Interviewer: What is the target, and where does the binder sit?

Designer: It is Mediator of RNA polymerase II transcription subunit 9, from flowering plants (Mesangiospermae). A 75-residue minibinder lays two helices along a largely hydrophobic, helical surface. All structures and binding effects here come from computation, not measurement.

Interviewer: The target sequence is: MVLLFVFFLLYQLVTRLGDAIATGTRDQAFDALVEELTSQFARSQQLLNSISGTLSSKSVTVEGQMQSLEETRQLLDQRKDLIAKYKSSVEDLLKGDPTR

The starting binder is: NDEEEEGEGTEELLETIEILIVALKVAQQFINQAIVMYIRARDDGDDDDDDIKEEISSNISIAKSLLPFAIPTVS

The two are predicted to dock like this:
Amino acid sequence: MVLLFVFFLLYQLVTRLGDAIATGTRDQAFDALVEELTSQFARSQQLLNSISGTLSSKSVTVEGQMQSLEETRQLLDQRKDLIAKYKSSVEDLLKGDPTR
Amino acid sequence: NDEEEEGEGTEELLETIEILIVALKVAQQFINQAIVMYIRARDDGDDDDDDIKEEISSNISIAKSLLPFAIPTVS
Repeated sequence: MVLLFVFFLLYQLVTRLGDAIATGTRDQAFDALVEELTSQFARSQQLLNSISGTLSSKSVTVEGQMQSLEETRQLLDQRKDLIAKYKSSVEDLLKGDPTR
Repeated sequence: NDEEEEGEGTEELLETIEILIVALKVAQQFINQAIVMYIRARDDGDDDDDDIKEEISSNISIAKSLLPFAIPTVS
């Protein structure tokens, strides 16, 4: 998953930052590293926000589909009940087996 | 209810992603704090102070521990 590569880069950049501070790295190399870290954090946040938005949209879609299935089931159950009443009127439903 | 089970699984994954978002924001805050402390220490001439160096290193270590684990397991 692309997410693992992104976190690998962040971890490497943070490690390089720690090394730069420990060795007293000179200004330009340090500034470049800080800029790259800031950029990579922003990109990682955008990626995670995009995944979160996709998952939220999928969750709402699945819930909507399940509600539609339940409404269809209720309509089918009403139709089965009506058929059972017709069969009961002609006494064919003496088998008494609407669930089997 | 089987239908709610799929909805819960998706919501659990969503919560995991949101935890990662927060962890990344917090990690960035610790890194930014370390950067600010280093720049101030350098400007003040205190960048060789052991207590300041240890505090900076602690912030970096905390930030690294908040980053996802796929790389640390290789250590």

Does I21L+K64R make this a better binder?

Designer: No, it is predicted to be no different. Leu21 still touches target Leu48 but loses a backbone hydrogen bond to Gln45. Arg64 keeps the bond to target Thr15 and adds one to Tyr11, without evident benefit. The starting design stays.

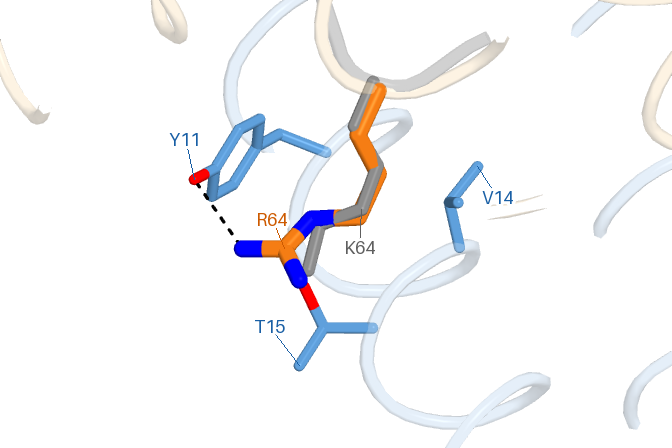
K64R beside target Tyr11, Val14 and Thr15, with the old side chain gray, the new orange and target residues blue. These views use one predicted model apiece and draw its polar contacts as dashes; the text goes by what most predictions agree on, which may be fewer bonds.

Interviewer: Does Q28E+Y38F sacrifice binding strength?

Designer: No, predicted strength is preserved. Glu28 meets target Phe41 as glutamine does. The pose shifts, and Phe38 reaches the target's Gly24 to Arg26 loop as well as Ile21 and Phe30. Swaps that merely tie are not carried forward.

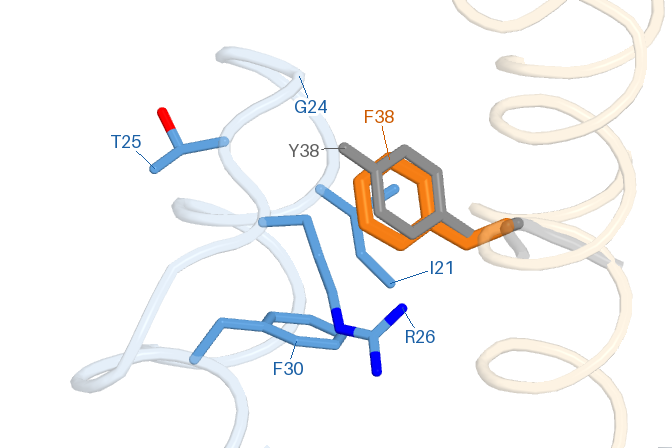
Y38F with target Ile21, Gly24, Thr25, Arg26 and Phe30.

Interviewer: True or false: with L24I+A34M+L67R, the binder no longer binds as well as the starting design.

Designer: True, it is predicted to bind far less well, and no reliable pose emerges. Both original leucines lie against target Leu10 and Phe41, while binder Ala34 has no steady contact. Burying arginine's charge there is a plausible cause, but the swaps aren't separated.

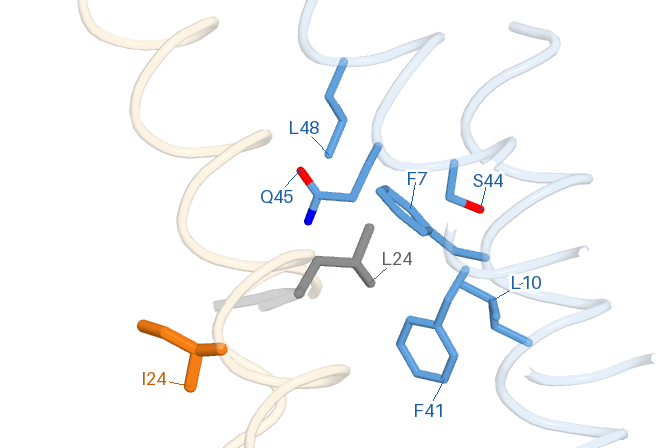
L24I laid onto the earlier pose, near target Phe7, Phe41 and Leu48.

Interviewer: Does T10I+Y38F help or hurt?

Designer: Neither, by prediction. Ile10 rests on target Leu55, which threonine only grazes, and Phe38 adds target Gly24 to its neighbors. The extra contact brings no clear gain.

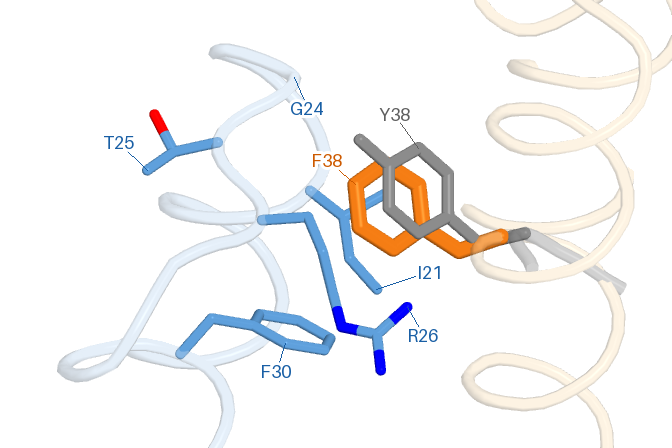
Y38F near target Ile21, Gly24 and Phe30.

Interviewer: Does L24E+K64L make a better binder?

Designer: No, computed binding is about the same. In a shifted pose, Glu24 trades contact with target Leu10 and Leu48 for hydrogen bonds to Ser44 and Gln45, which may offset the cost of its charge. Leu64 loses the bond to target Thr15 but still meets Tyr11 and Val14.

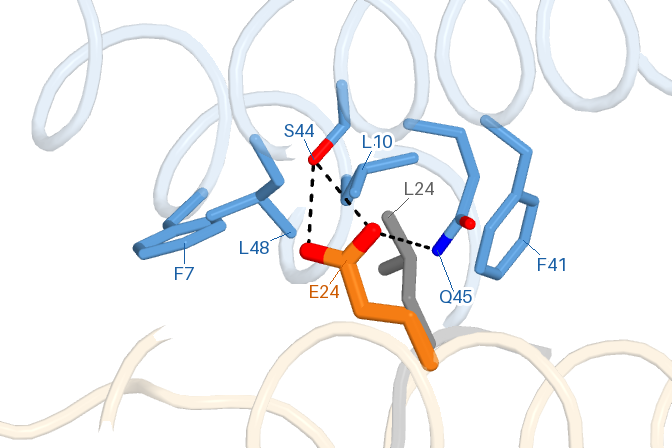
L24E among target Phe7, Phe41, Ser44 and Gln45.

Interviewer: Does Q28V+I39W sacrifice strength?

Designer: Yes, a great deal of predicted strength. Originally, binder Gln28 meets target Phe41 and binder Ile39 meets target Phe30, but this variant can't be placed reliably. Tryptophan may be too bulky, or valine may weaken the helix.

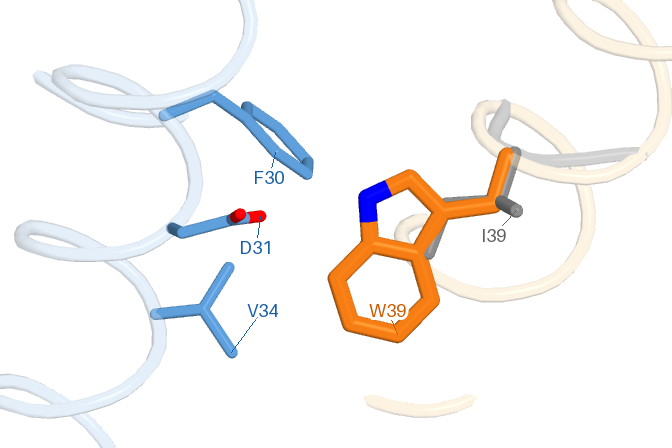
I39W laid onto the earlier pose, near target Phe30, Asp31 and Val34.

Interviewer: True or false: I35L+L67F weakens binding.

Designer: False, it is expected to bind just as well. Leu35 keeps target Leu17 and Val34, while Phe67 keeps leucine's partners and adds target Val14. Both patches seem to accept these nonpolar replacements.

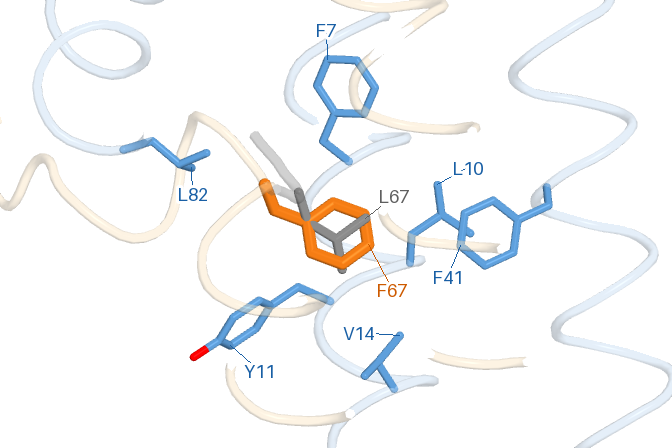
L67F with target Leu10, Tyr11, Val14 and Phe41.

Interviewer: Does T10I+I71E help or hurt?

Designer: Neither, as modelled. Ile10 only brushes target Lys58, much as threonine brushes Leu55. Binder Glu71 loses target Phe8 but keeps Tyr11, suggesting that the Phe8 contact is dispensable.

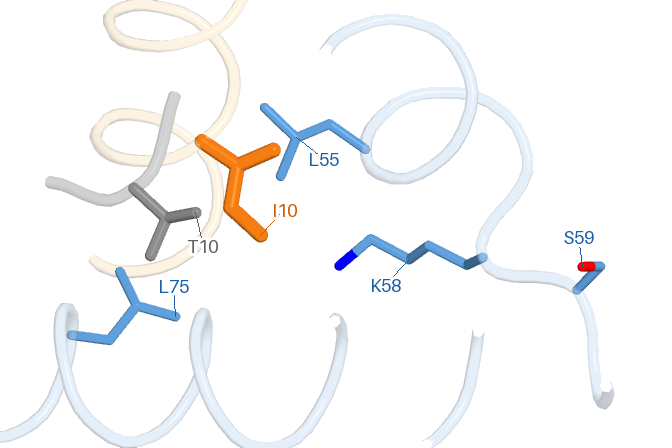
T10I near target Leu55, Lys58 and Ser59.

Interviewer: Does Y38F+P68A make a better binder?

Designer: Yes, predicted binding improves. Phe38 adds target Gly24, whose backbone now bonds to binder Arg42. Ala68 meets target Tyr11, whereas proline meets Phe7, and binder Ile71 gains target Leu4. Removing proline may relax the second helix, though P68A is never tried alone. This becomes the best design so far, and the base for new swaps.

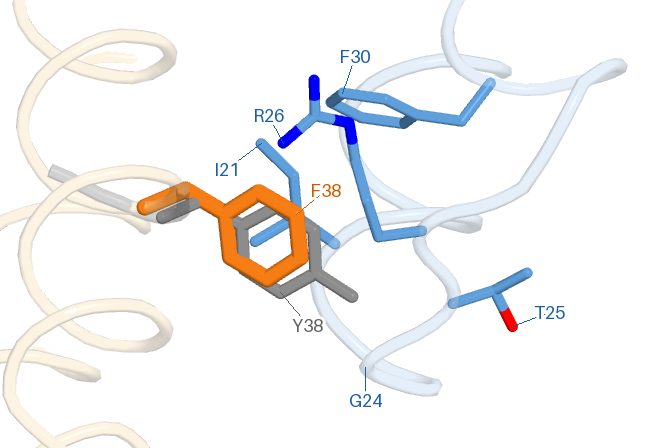
Y38F beside target Ile21, Gly24 and Phe30.

Interviewer: Does adding E11R+Q28E sacrifice strength?

Designer: No, computed strength holds. Binder position 11 has no steady contact with either charge, and Glu28 stays on target Phe41, probably because it resembles glutamine in shape.

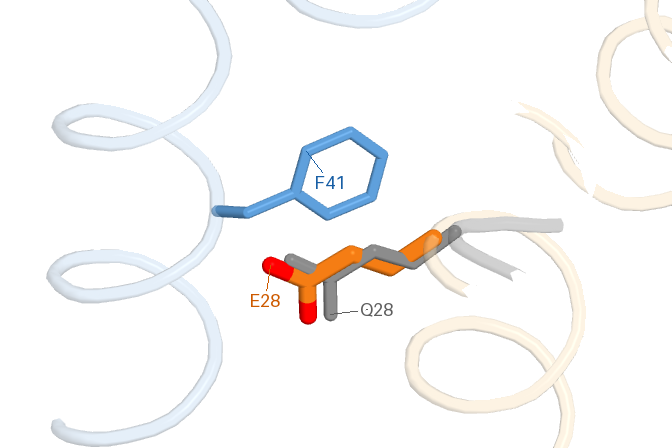
Q28E beside target Phe41.

Interviewer: True or false: with E11Q+I21Y+L67M, the binder falls behind the best design so far.

Designer: True, it is predicted to bind less well. Gln11 hardly reaches the target. Tyr21 keeps target Leu48 and adds Gln45, which binder Lys25 loses. Met67 exchanges target Phe7 for Val14. Flexible methionine may fit less snugly than leucine, but the tyrosine could also contribute.

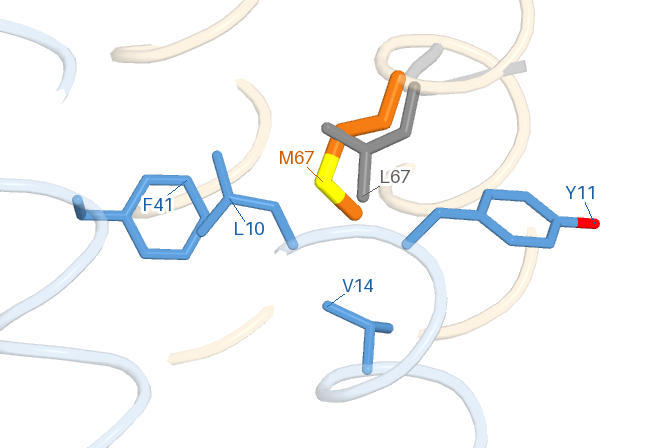
L67M with target Leu10, Tyr11 and Val14.

Interviewer: Does E6D+L67Y help or hurt?

Designer: It hurts predicted binding badly. Binder position 6 has no steady contact before or after, so suspicion falls on Tyr67, which also trades target Phe7 for Val14. Since phenylalanine is tolerated in an earlier variant, the trouble may be a hydroxyl in a hydrophobic patch. Binder Glu15 also ends up near the like charge of target Glu71.

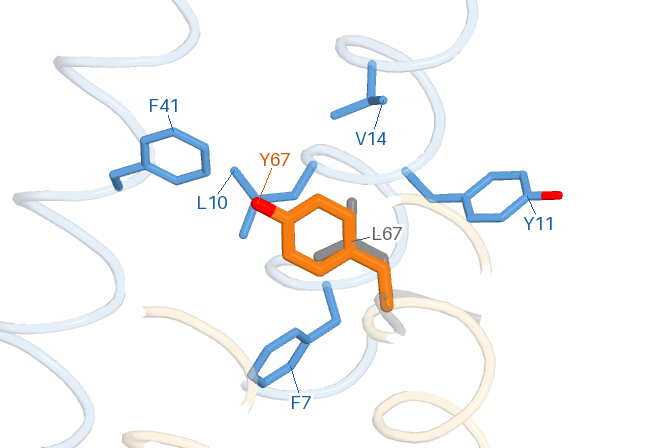
L67Y among target Phe7, Leu10, Tyr11 and Val14.

Interviewer: Does T10I+I31T+D47V make a better binder?

Designer: Yes, it is predicted to. Ile10 extends from target Leu55 to Lys58 and Ser59. The smaller Thr31 keeps target Phe41 and gives up Val14, which binder Ile60 picks up. Binder position 47, in a loop, has no steady contact either way. Better overall packing may explain the gain, but no single swap can be credited. All three are carried forward.

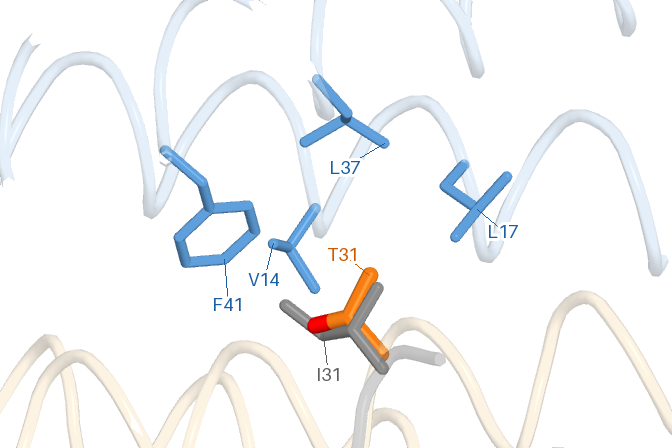
I31T with target Val14, Leu17, Leu37 and Phe41.

Interviewer: Does E3D+I21P sacrifice strength?

Designer: Yes, the computed loss is large. Binder position 3 stays out of steady contact and Pro21 still meets target Leu48, but the pose shifts. Binder Ile10 loses target Lys58 and Ser59, and binder Leu14 loses target Ser52. Proline cannot donate a backbone hydrogen bond, so it probably distorts the first helix.

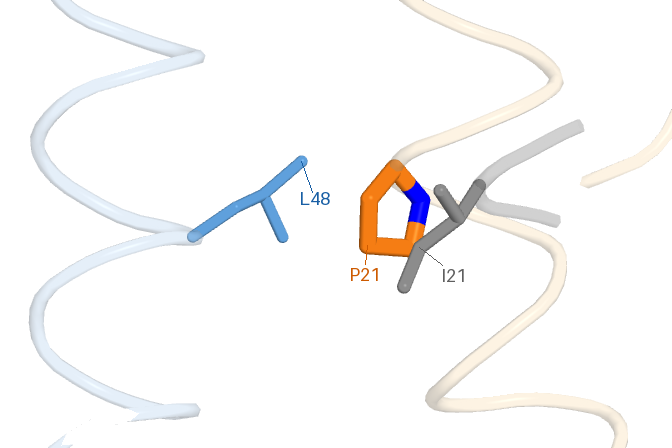
I21P beside target Leu48.

Interviewer: True or false: with F38W+L67M, the binder no longer matches the best design so far.

Designer: True, modelled binding is weaker. Trp38 keeps target Ile21 and Phe30, and Met67 keeps target Phe7, Leu10, Tyr11 and Val14, so their own contacts don't explain it. Binder Ile60 loses target Val14 and Leu17, perhaps a sign of disturbed packing nearby.

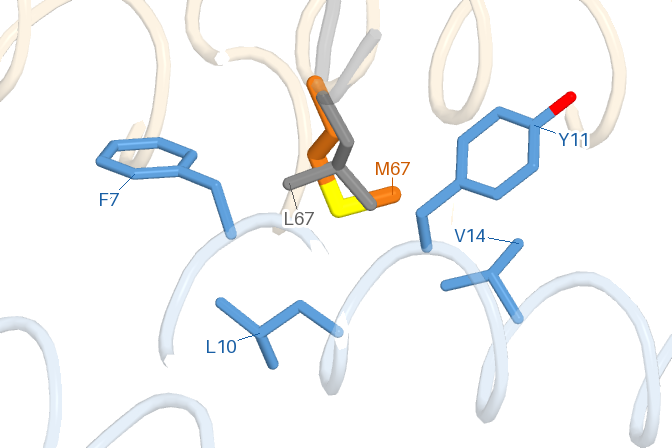
L67M among target Phe7, Leu10, Tyr11 and Val14.

Interviewer: Does Q28E+L67A help or hurt?

Designer: It hurts, by prediction. Ala67 reaches only target Tyr11, losing Phe7, Leu10 and Val14. Glu28 stays on target Phe41 and appears in earlier ties, so the lost hydrophobic bulk is the likelier cause.

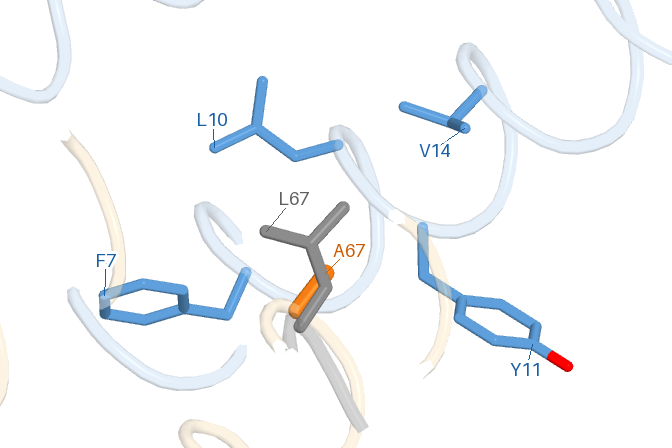
L67A with target Phe7, Leu10, Tyr11 and Val14.

Interviewer: Does E11R+R42V make a better binder?

Designer: Yes, it is expected to bind better. Where Glu11 only skims target Ser59, Arg11 forms a salt bridge with target Glu63. Val42 gives up arginine's bridge to target Asp27 and rests on Arg26, while binder Phe38 gains target Thr25 and Arg26. E11R makes no bridge in its earlier variant, so context seems to matter. Both swaps join the best design so far.

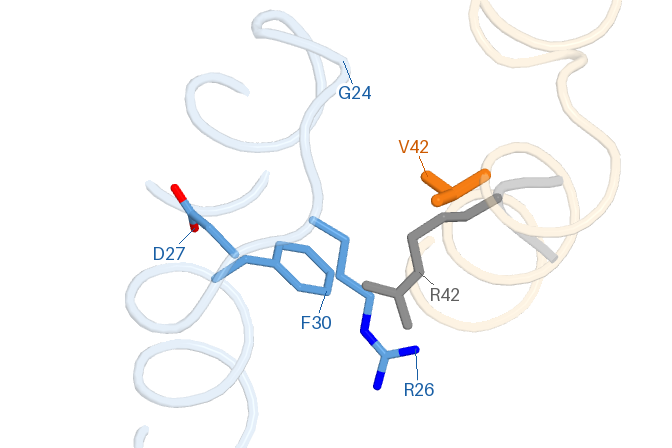
R42V near target Gly24, Arg26, Asp27 and Phe30.

Interviewer: Does I17T+V22A sacrifice strength?

Designer: No, predicted strength is preserved. Thr17, branched like isoleucine, keeps target Leu48, Ile51 and Ser52. Neither residue at binder position 22 steadily touches the target.

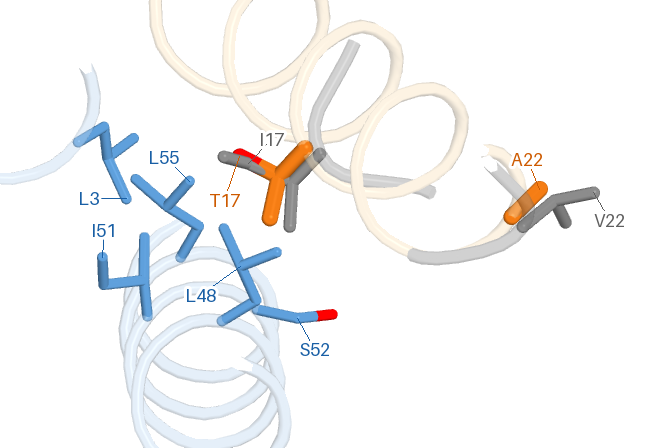
I17T+V22A with target Leu48, Ile51 and Ser52.

Interviewer: True or false: E5T+L13A+K25Q binds less well than the best design so far.

Designer: False, it is predicted to bind just as well. Binder position 5 still lacks a steady contact, Ala13 keeps target Leu55, and Gln25 loosens lysine's contact with target Gln45. Binder Arg11 loses its salt bridge, which suggests that the bridge isn't essential.

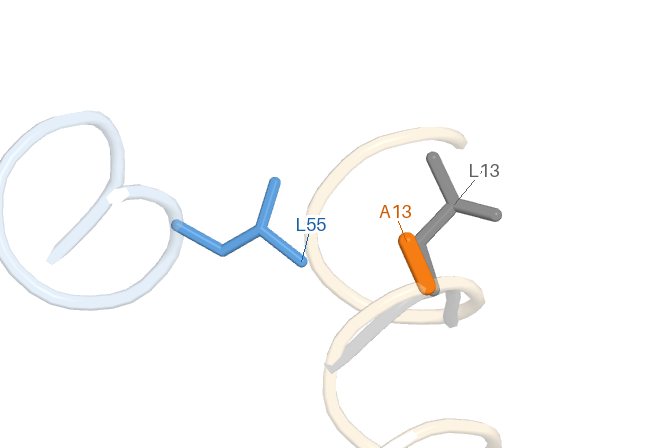
L13A beside target Leu55.

Interviewer: Which design is best overall?

Designer: The one carrying T10I+E11R+I31T+Y38F+R42V+D47V+P68A. It is predicted to bind far better than the start, with a confidently modelled interface.

Its sequence is: NDEEEEGEGIRELLETIEILIVALKVAQQFTNQAIVMFIRAVDDGDVDDDDIKEEISSNISIAKSLLAFAIPTVS

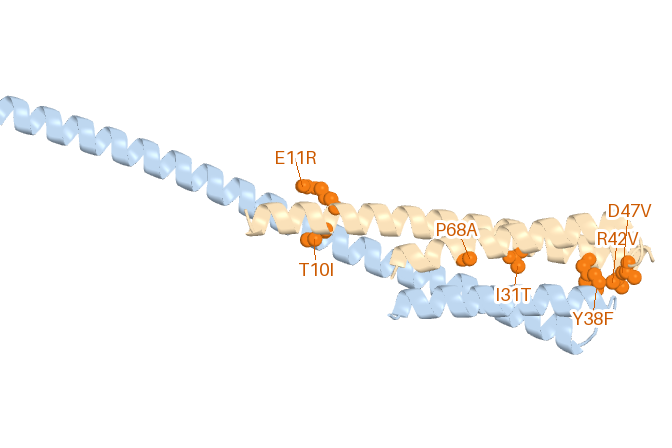
The final complex, with the target pale blue, the binder pale orange and side chains that differ from the start as orange spheres.

Interviewer: What does this target want from a binder?

Designer: The predictions favor a long, mostly nonpolar face on two unbroken helices. On the first, binder Ile10, Leu14, Ile17, Ile21 and Leu24 follow the target from Ser59 back to Phe41. Binder Phe38, Ile39 and Val42 cover the area around target Arg26 and Phe30. On the second, binder Leu67 sits among target Phe7, Leu10, Tyr11 and Val14, with a small, helix-friendly alanine at 68.

They favor leucine or phenylalanine at binder position 67, since variants with alanine, methionine, tyrosine or arginine there all fare worse, though always alongside other swaps. They allow threonine at binder positions 17 and 31, glutamate at 28 or, with hydrogen-bond partners, at 24, and arginine at 11 facing target Glu63. They argue against proline in the middle of the first helix and, less certainly, against tryptophan at binder positions 38 and 39.